Client: How does this starting nanobody sit on its target, large ribosomal subunit protein eL18?

Target: MTNQVVIRMAKDLKSASAKNDAPIWAKLAEYALKPSIARRDINLNKIAKLTKENDTVVFPGKVLGTGNVPHKITLCSFSISNSAATKIIENGGKLISYSELIEQNPTGKGVVLLG

Starting design: EVQLVESGGGLVQPGGSLTLSCAASGFTFSREQMAWYRQAPGKKRELVAGITSDGFTVYADSVKGRFTISRDNAKNSVYLQMNSLRAEDTAVYYCAATIYSRGGRLAPRYWGQGTLVTVSS

Structure prediction before any mutation:
Amino acid sequence: MTNQVVIRMAKDLKSASAKNDAPIWAKLAEYALKPSIARRDINLNKIAKLTKENDTVVFPGKVLGTGNVPHKITLCSFSISNSAATKIIENGGKLISYSELIEQNPTGKGVVLLG
Amino acid sequence: EVQLVESGGGLVQPGGSLTLSCAASGFTFSREQMAWYRQAPGKKRELVAGITSDGFTVYADSVKGRFTISRDNAKNSVYLQMNSLRAEDTAVYYCAATIYSRGGRLAPRYWGQGTLVTVSS
Repeated sequence: MTNQVVIRMAKDLKSASAKNDAPIWAKLAEYALKPSIARRDINLNKIAKLTKENDTVVFPGKVLGTGNVPHKITLCSFSISNSAATKIIENGGKLISYSELIEQNPTGKGVVLLG
Repeated sequence: EVQLVESGGGLVQPGGSLTLSCAASGFTFSREQMAWYRQAPGKKRELVAGITSDGFTVYADSVKGRFTISRDNAKNSVYLQMNSLRAEDTAVYYCAATIYSRGGRLAPRYWGQGTLVTVSS
């Protein structure tokens, strides 16, 4: 369900897109505003196949704990299960918010958008 | 220079409590992810709890509901409150930091020296 947190996130992403001429943030805002029936999941096995060591990765949906990502990544997602989060951190990875992602990489250059 | 200094370990009876502290220096603490790991003799080092810069926490299943990770950005410190301690919690506990290196890549994790927790009757 859409709530104040999701509305604020979408607004921040749209602003970041315009400010930095960075279409990736507008695309993420679009995903954030989708109805819950259209929301997507990804598991760690699929993330592992699509990413490499030290990638900065964003997924517009929920990350589930099936599998493992044995290399370290920086991960931003709309939500993450405790088991997935534990595995990412245990393997030397880092979990960041969308605000932190924009601050680090305002243009989104080099960010791997999954989905 | 990144430094992580653990304290608060000791001998405690089963069912008891301890608070571990980790004092951090040499980096911008408020921006970085922190964690507690532990290593029992003959076992691999395992994640106990983690806390992100914005306060999201994760716990190993074996400690969930008994341990609480927290941080105090004003004191550059991370804590592990350990309640309802069991013999299997006996281990050396390590504070760890996950920091970006120059150039925006994750550095190898930084580790403290460890503090021993012994749970014994």

Consultant: All structures and outcomes here are computed, with no measurement behind them. Numbering is sequential along each chain, not by an antibody scheme.

In the binder's CDR1, R31 and E32 form salt bridges with target E103 and K94, respectively. Binder Q33 rests against target I89 and K94 and hydrogen bonds to the backbone of G93 and L95. The binder's framework residues Y37 and L47, with V58 of CDR2, meet the target helix around I89. CDR3 reaches across target K94 toward the loop residues N54 and K72.

Client: What happens with Y to W at position 100, L to Y at position 106 and R to M at position 109, all in CDR3?

Consultant: The modelled interaction gets much stronger, and this becomes the working design. W100 gives up tyrosine's hydrogen bonds to target T74 and Q104, but lies against both, along with K94 and now I96. Y106 touches target N54, without leucine's backbone hydrogen bonds and wider packing. M109 stays on target G92 but loses the bond to the E90 backbone. These contacts don't readily explain the gain, and no single substitution can be credited.

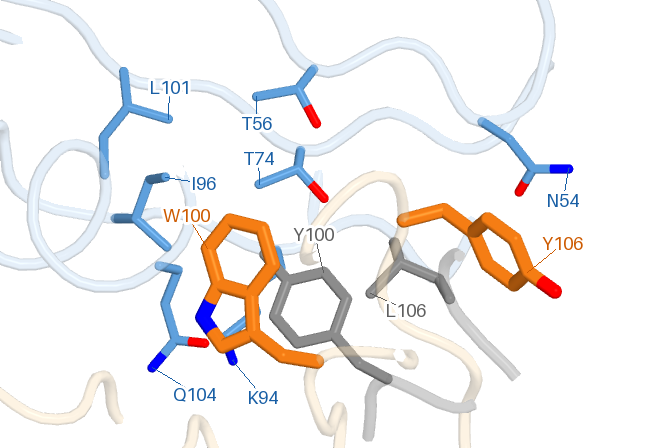
Y to W at position 100 and L to Y at position 106, with old side chains gray, new ones orange and target residues, including N54, K94 and I96, blue. Dashes in these pictures mark polar contacts in a single prediction; some don't hold up in repeat predictions, and the text doesn't count them.

Client: And P to D at position 108, in the same loop?

Consultant: Predicted affinity rises. Proline only grazes target K72, whereas aspartate forms a salt bridge with it, and binder L47 also picks up target T86. Pairing a negative charge with that lysine is the likely benefit. D108 joins the working design.

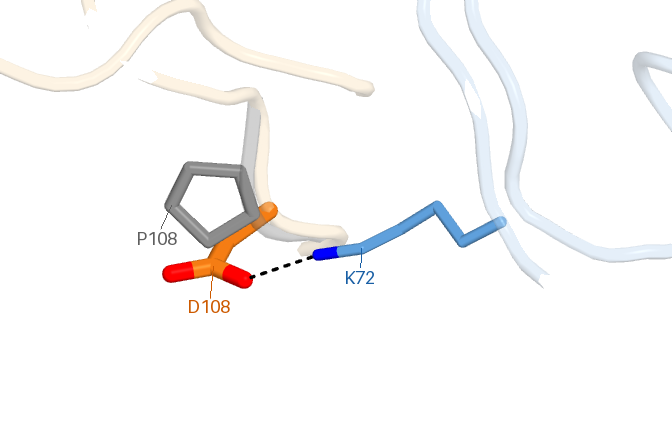
P to D at position 108, with target K72.

Client: In CDR2, how about V to T at position 58?

Consultant: The prediction is essentially level, so valine stays. Valine sits against target A85, T86 and I89. Threonine, similar in shape but polar, keeps A85 and hydrogen bonds to the side chain and backbone of target N82. The polar gains seem to offset the lost packing.

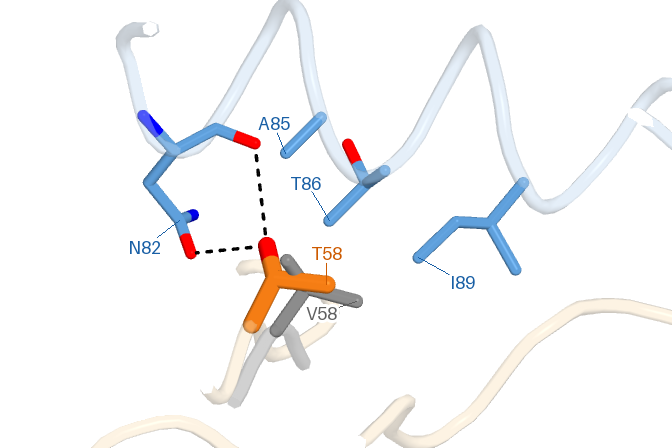
V to T at position 58, beside target N82, A85, T86 and I89.

Client: What about V to F at position 58?

Consultant: That design comes out behind in the prediction. The ring keeps valine's partners and also reaches target L95, so the contacts alone don't explain it. A bulky side chain may fit less comfortably against the helix.

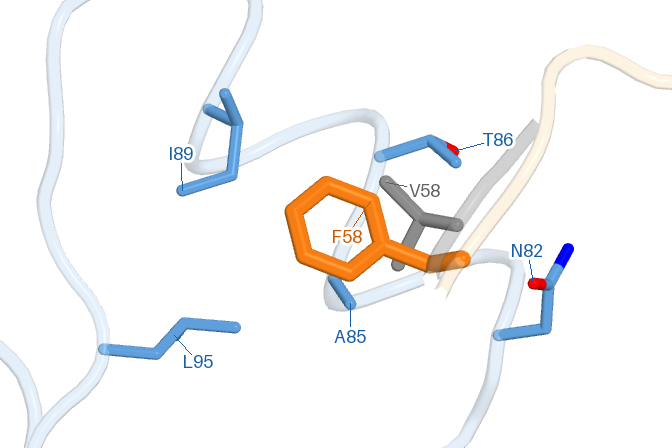
V to F at position 58, with target A85, T86, I89 and L95.

Client: Suppose we combine R to Q at position 31, I to L at position 99 and Y to T at position 106?

Consultant: The modelled interaction gets weaker. Neutral Q31 loses the CDR1 salt bridge to target E103. In CDR3, position 99 still only brushes target K94, and 106 still touches N54. The missing charge pair is the plausible cause, though it isn't isolated.

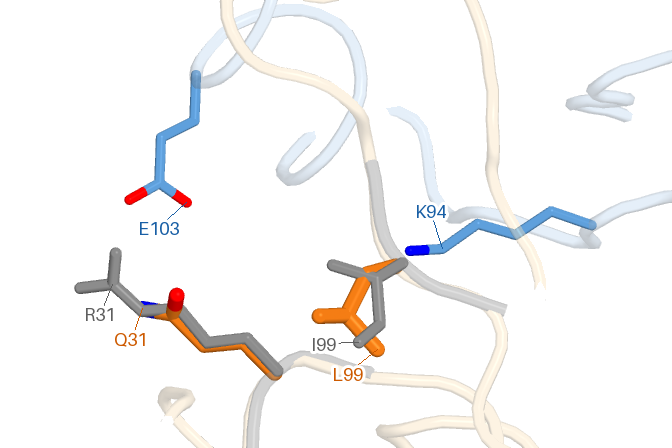
R to Q at position 31 and I to L at position 99, with target K94 and E103.

Client: How does R to N at position 105, in CDR3, fare?

Consultant: Predicted affinity hardly moves, and arginine is kept. It has only marginal contact with target N54 and T56, while asparagine makes a backbone hydrogen bond to T56. Binder W100 gains target T56 and L101, and binder L47 loses T86, with no clear net benefit.

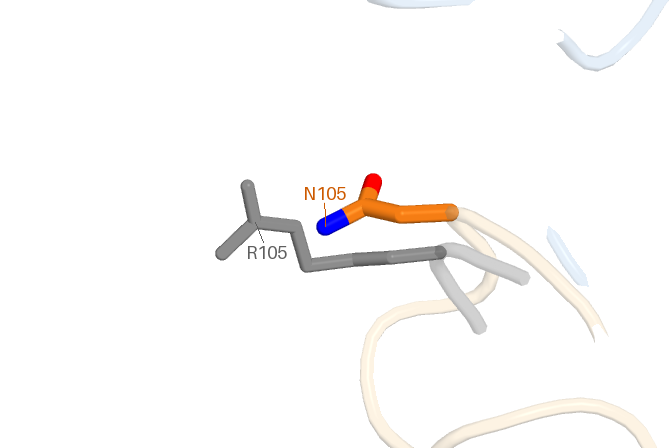
R to N at position 105, with no target residue near enough to be drawn.

Client: And Q to N at position 33, in CDR1?

Consultant: Predicted affinity falls sharply. Asparagine keeps the hydrogen bond to the target's L95 backbone, but loses the bond to G93 and the packing against I89 and K94. Binder V58 also loses I89. The amide is the same on a chain one carbon shorter, which suggests that reach matters.

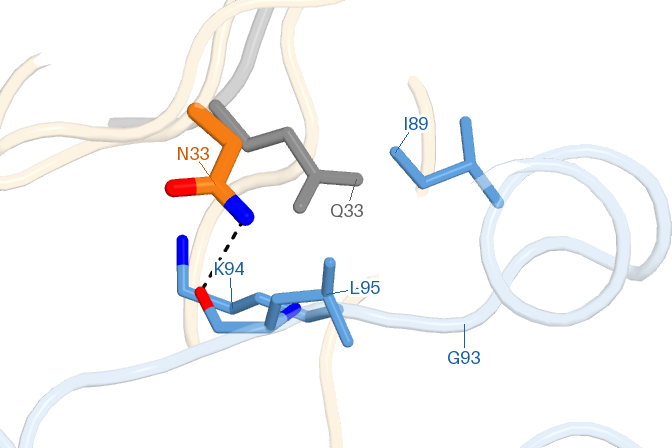
Q to N at position 33, among target I89, G93, K94 and L95.

Client: What of V to A at position 58 with D to Y at position 108?

Consultant: The calculation strongly disfavors the pair. The nanobody docks differently, with A58 against target A18 and K19 and Y108 lacking a stable partner. Trimming the helix contact while removing the salt bridge to target K72 probably undermines the original placement.

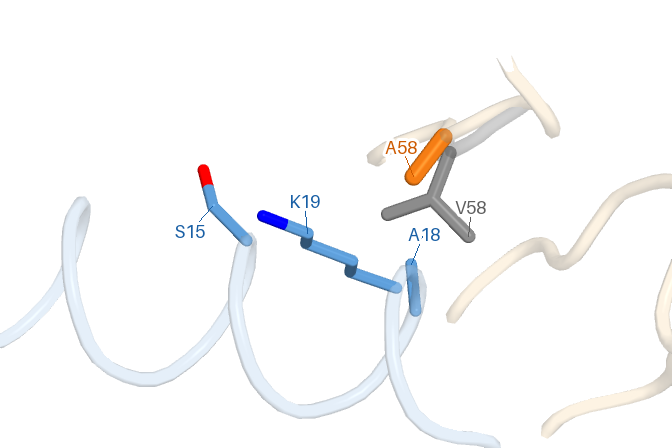
V to A at position 58 near target S15, A18 and K19, with the old binder laid onto the new pose.

Client: Take Q to L at position 33, V to F at position 58 and W to F at position 100 together.

Consultant: This design comes out far behind in the prediction. It has no reliable placement, so new contacts can't be read. Leucine cannot make glutamine's hydrogen bonds to the target backbone, and F58 is already disfavored alone. The effect of the smaller ring at 100 can't be separated.

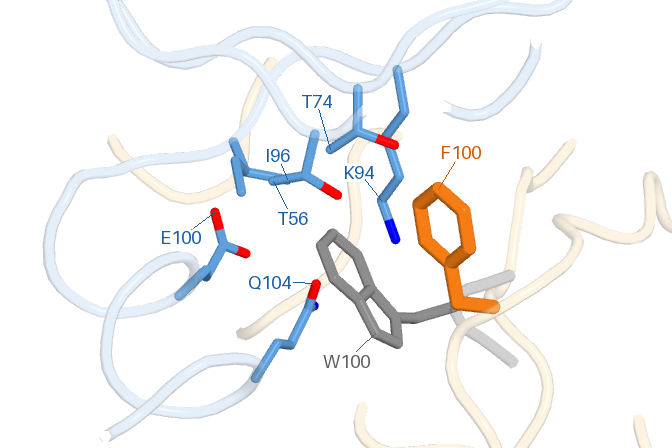
W to F at position 100, with target T74, K94, I96 and Q104.

Client: What does E to R at position 32 do?

Consultant: The modelled interaction gets far weaker, and no trustworthy pose emerges. This CDR1 glutamate pairs with target K94, although it also lies near the like-charged E100. Reversing the charge puts a positive group by the lysine, which presumably costs more than any attraction to E100 repays.

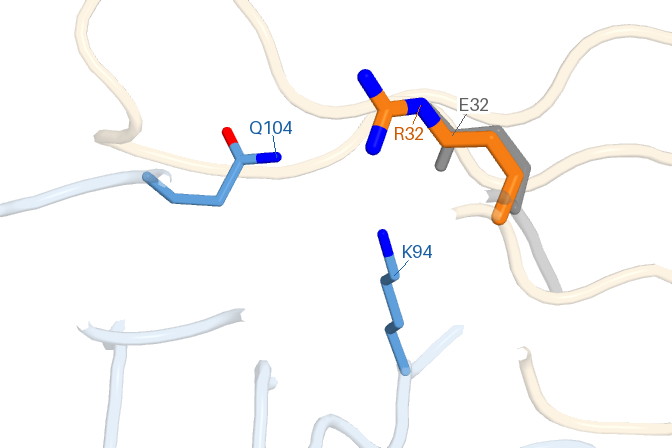
E to R at position 32, with target K94 and Q104.

Client: And E to Y at position 32 plus Q to V at position 33?

Consultant: Predicted affinity drops steeply, with the binding geometry left uncertain. Tyrosine lacks the charge to pair with target K94, and valine has no amide for the G93 and L95 backbone. Either loss could be responsible.

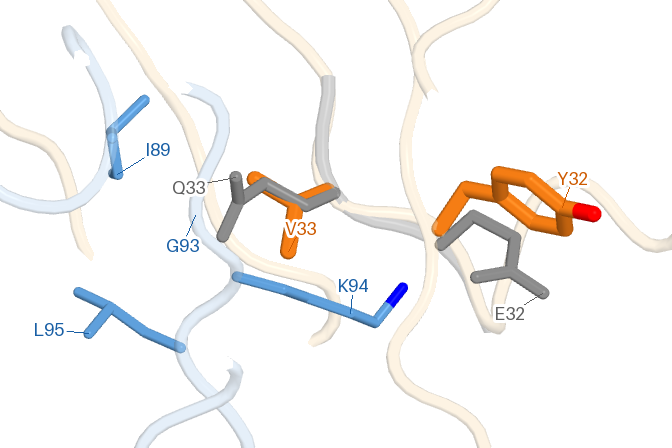
E to Y at position 32 and Q to V at position 33, laid onto the earlier design's pose beside target I89, G93, K94 and L95.

Client: How about Q to L at position 33 by itself?

Consultant: Even alone, it is heavily disfavored by the calculation, which finds no dependable pose. Leucine offers similar bulk for packing against target I89, but its side chain cannot hydrogen bond. That points to glutamine's bonds with the target backbone as important.

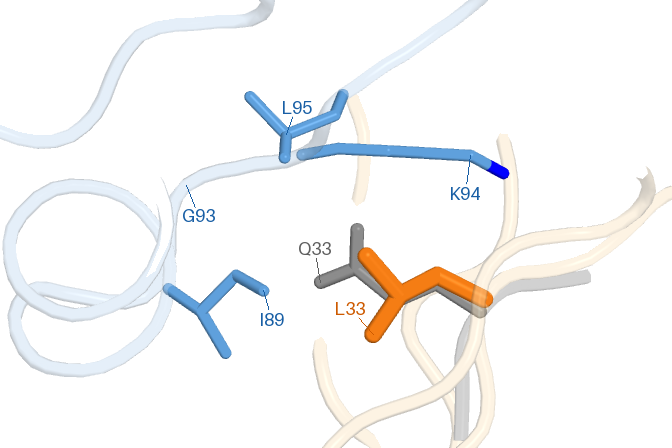
Q to L at position 33, with target I89, G93, K94 and L95.

Client: And Q to L at position 33 alongside F to P at position 56?

Consultant: The design again trails badly in the prediction, with no settled placement. Proline removes the CDR2 ring that lies against target I80 and A85. Since L33 alone is enough for a large loss, this says little about proline.

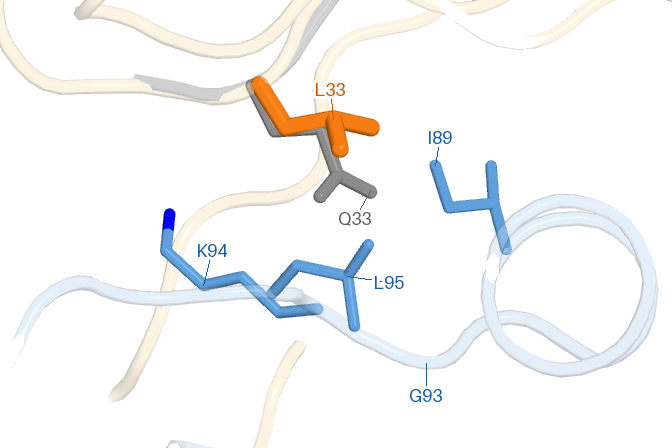
Q to L at position 33, laid onto the earlier design's pose near target I89, G93, K94 and L95.

Client: What happens with V to H at position 58?

Consultant: Predicted affinity falls a long way, and the model can't place the binder convincingly. Histidine is larger and more polar than valine, and probably suits the surface of target A85, T86 and I89 poorly. Since threonine is tolerated, polarity alone is an unlikely explanation.

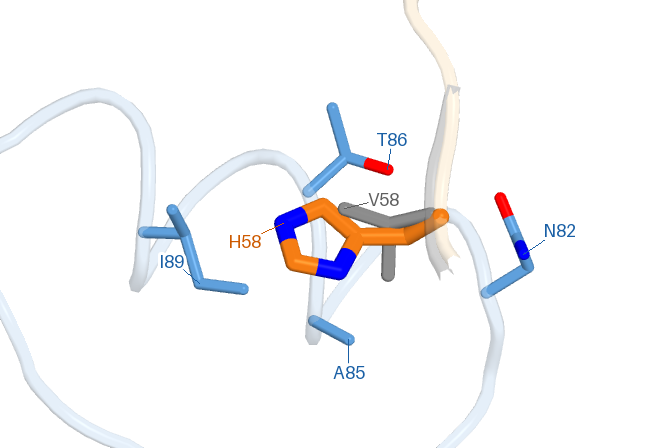
V to H at position 58, laid onto the earlier design's pose by target N82, A85, T86 and I89.

Client: And Q to Y at position 33?

Consultant: The modelled interaction weakens greatly. The binder shifts, and tyrosine meets target P23 instead of glutamine's partners. Binder R31 loses its salt bridge to target E103, while L47 and V58 lose target E90 and T86, respectively. The ring appears too large for glutamine's place.

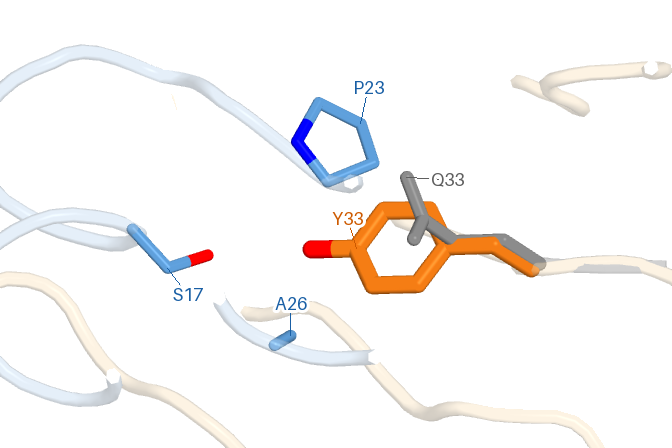
Q to Y at position 33 near target S17, P23 and A26, with the old binder laid onto the new pose.

Client: What about F to L at position 56 with W to Y at position 100?

Consultant: This comes out ahead in the prediction and becomes the working design. L56 only skims target I80 and A85, where phenylalanine packs. Y100, the starting residue again, keeps tryptophan's partners, adds target T56 and L101, and hydrogen bonds to T56. A ring with a hydroxyl may suit this partly polar patch, but neither substitution is isolated.

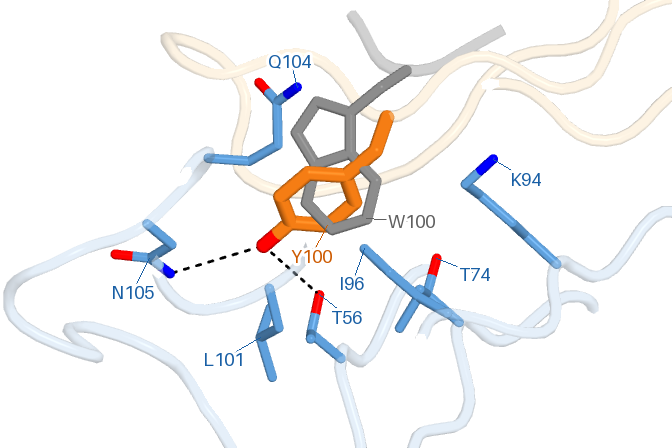
W to Y at position 100, with target T56, T74, K94, I96, L101 and Q104.

Client: How does Y to G at position 106 compare?

Consultant: The calculation has no real preference, so tyrosine remains. Glycine gives up the packing against target N54, and binder R105 loses a backbone hydrogen bond to target T56. The ring at 106 apparently contributes little.

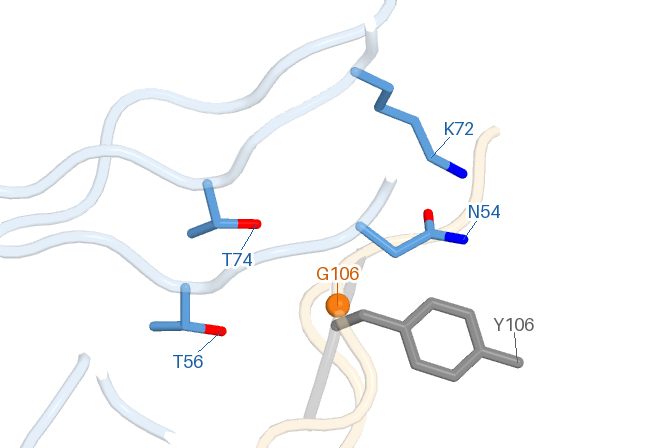
Y to G at position 106, with target N54, T56, K72 and T74.

Client: And E to G at position 32, L to N at position 56 and Y to D at position 100?

Consultant: Predicted affinity falls drastically. The binder adopts another pose, where N56 meets target S97 and Y98 and neither G32 nor D100 holds a lasting contact. Removing both the salt bridge and the aromatic packing at target K94 likely destabilizes the original arrangement.

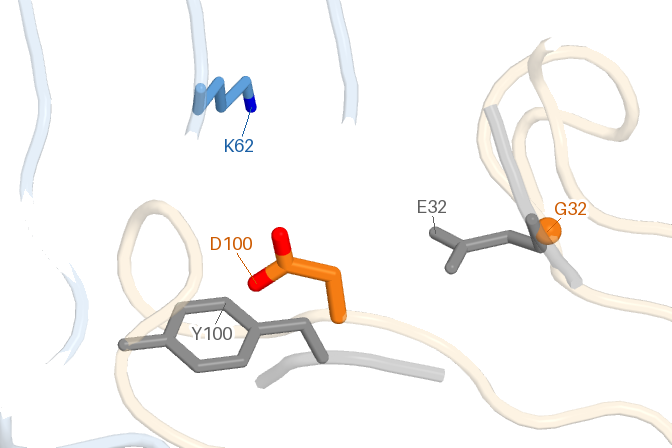
E to G at position 32 and Y to D at position 100 near target K62, with the old binder laid onto the new pose.

Client: Which design ranks highest overall?

Consultant: The one with L56, Y106, D108 and M109, and tyrosine back at 100. It is far ahead of the start in the prediction, and its interface is modelled with confidence.

Its sequence is: EVQLVESGGGLVQPGGSLTLSCAASGFTFSREQMAWYRQAPGKKRELVAGITSDGLTVYADSVKGRFTISRDNAKNSVYLQMNSLRAEDTAVYYCAATIYSRGGRYADMYWGQGTLVTVSS

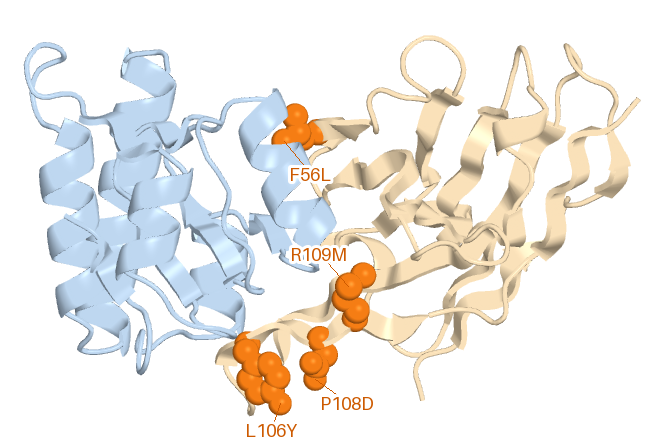
The whole final complex, with the target pale blue, the binder pale orange and side chains that differ from the start as orange spheres.

Client: So what does this target want from a binder?

Consultant: The predictions favor an interface built around target K94 and the helix carrying I89. The clearest preference is glutamine at binder position 33, apparently for an amide that reaches the target backbone. They also favor complementary charges: E32 for target K94, D108 for K72 and, less certainly, R31 for E103. Binder position 58 does best with a small branched side chain, valine or threonine. The leading designs have tyrosine or tryptophan at 100, spread across target T74, K94, I96 and Q104.

Binder positions 105 and 106 look tolerant, while the individual value of L56 and M109 is unresolved. The predictions argue against shorter, nonpolar or aromatic replacements at 33, a positive charge at 32 and rings at 58.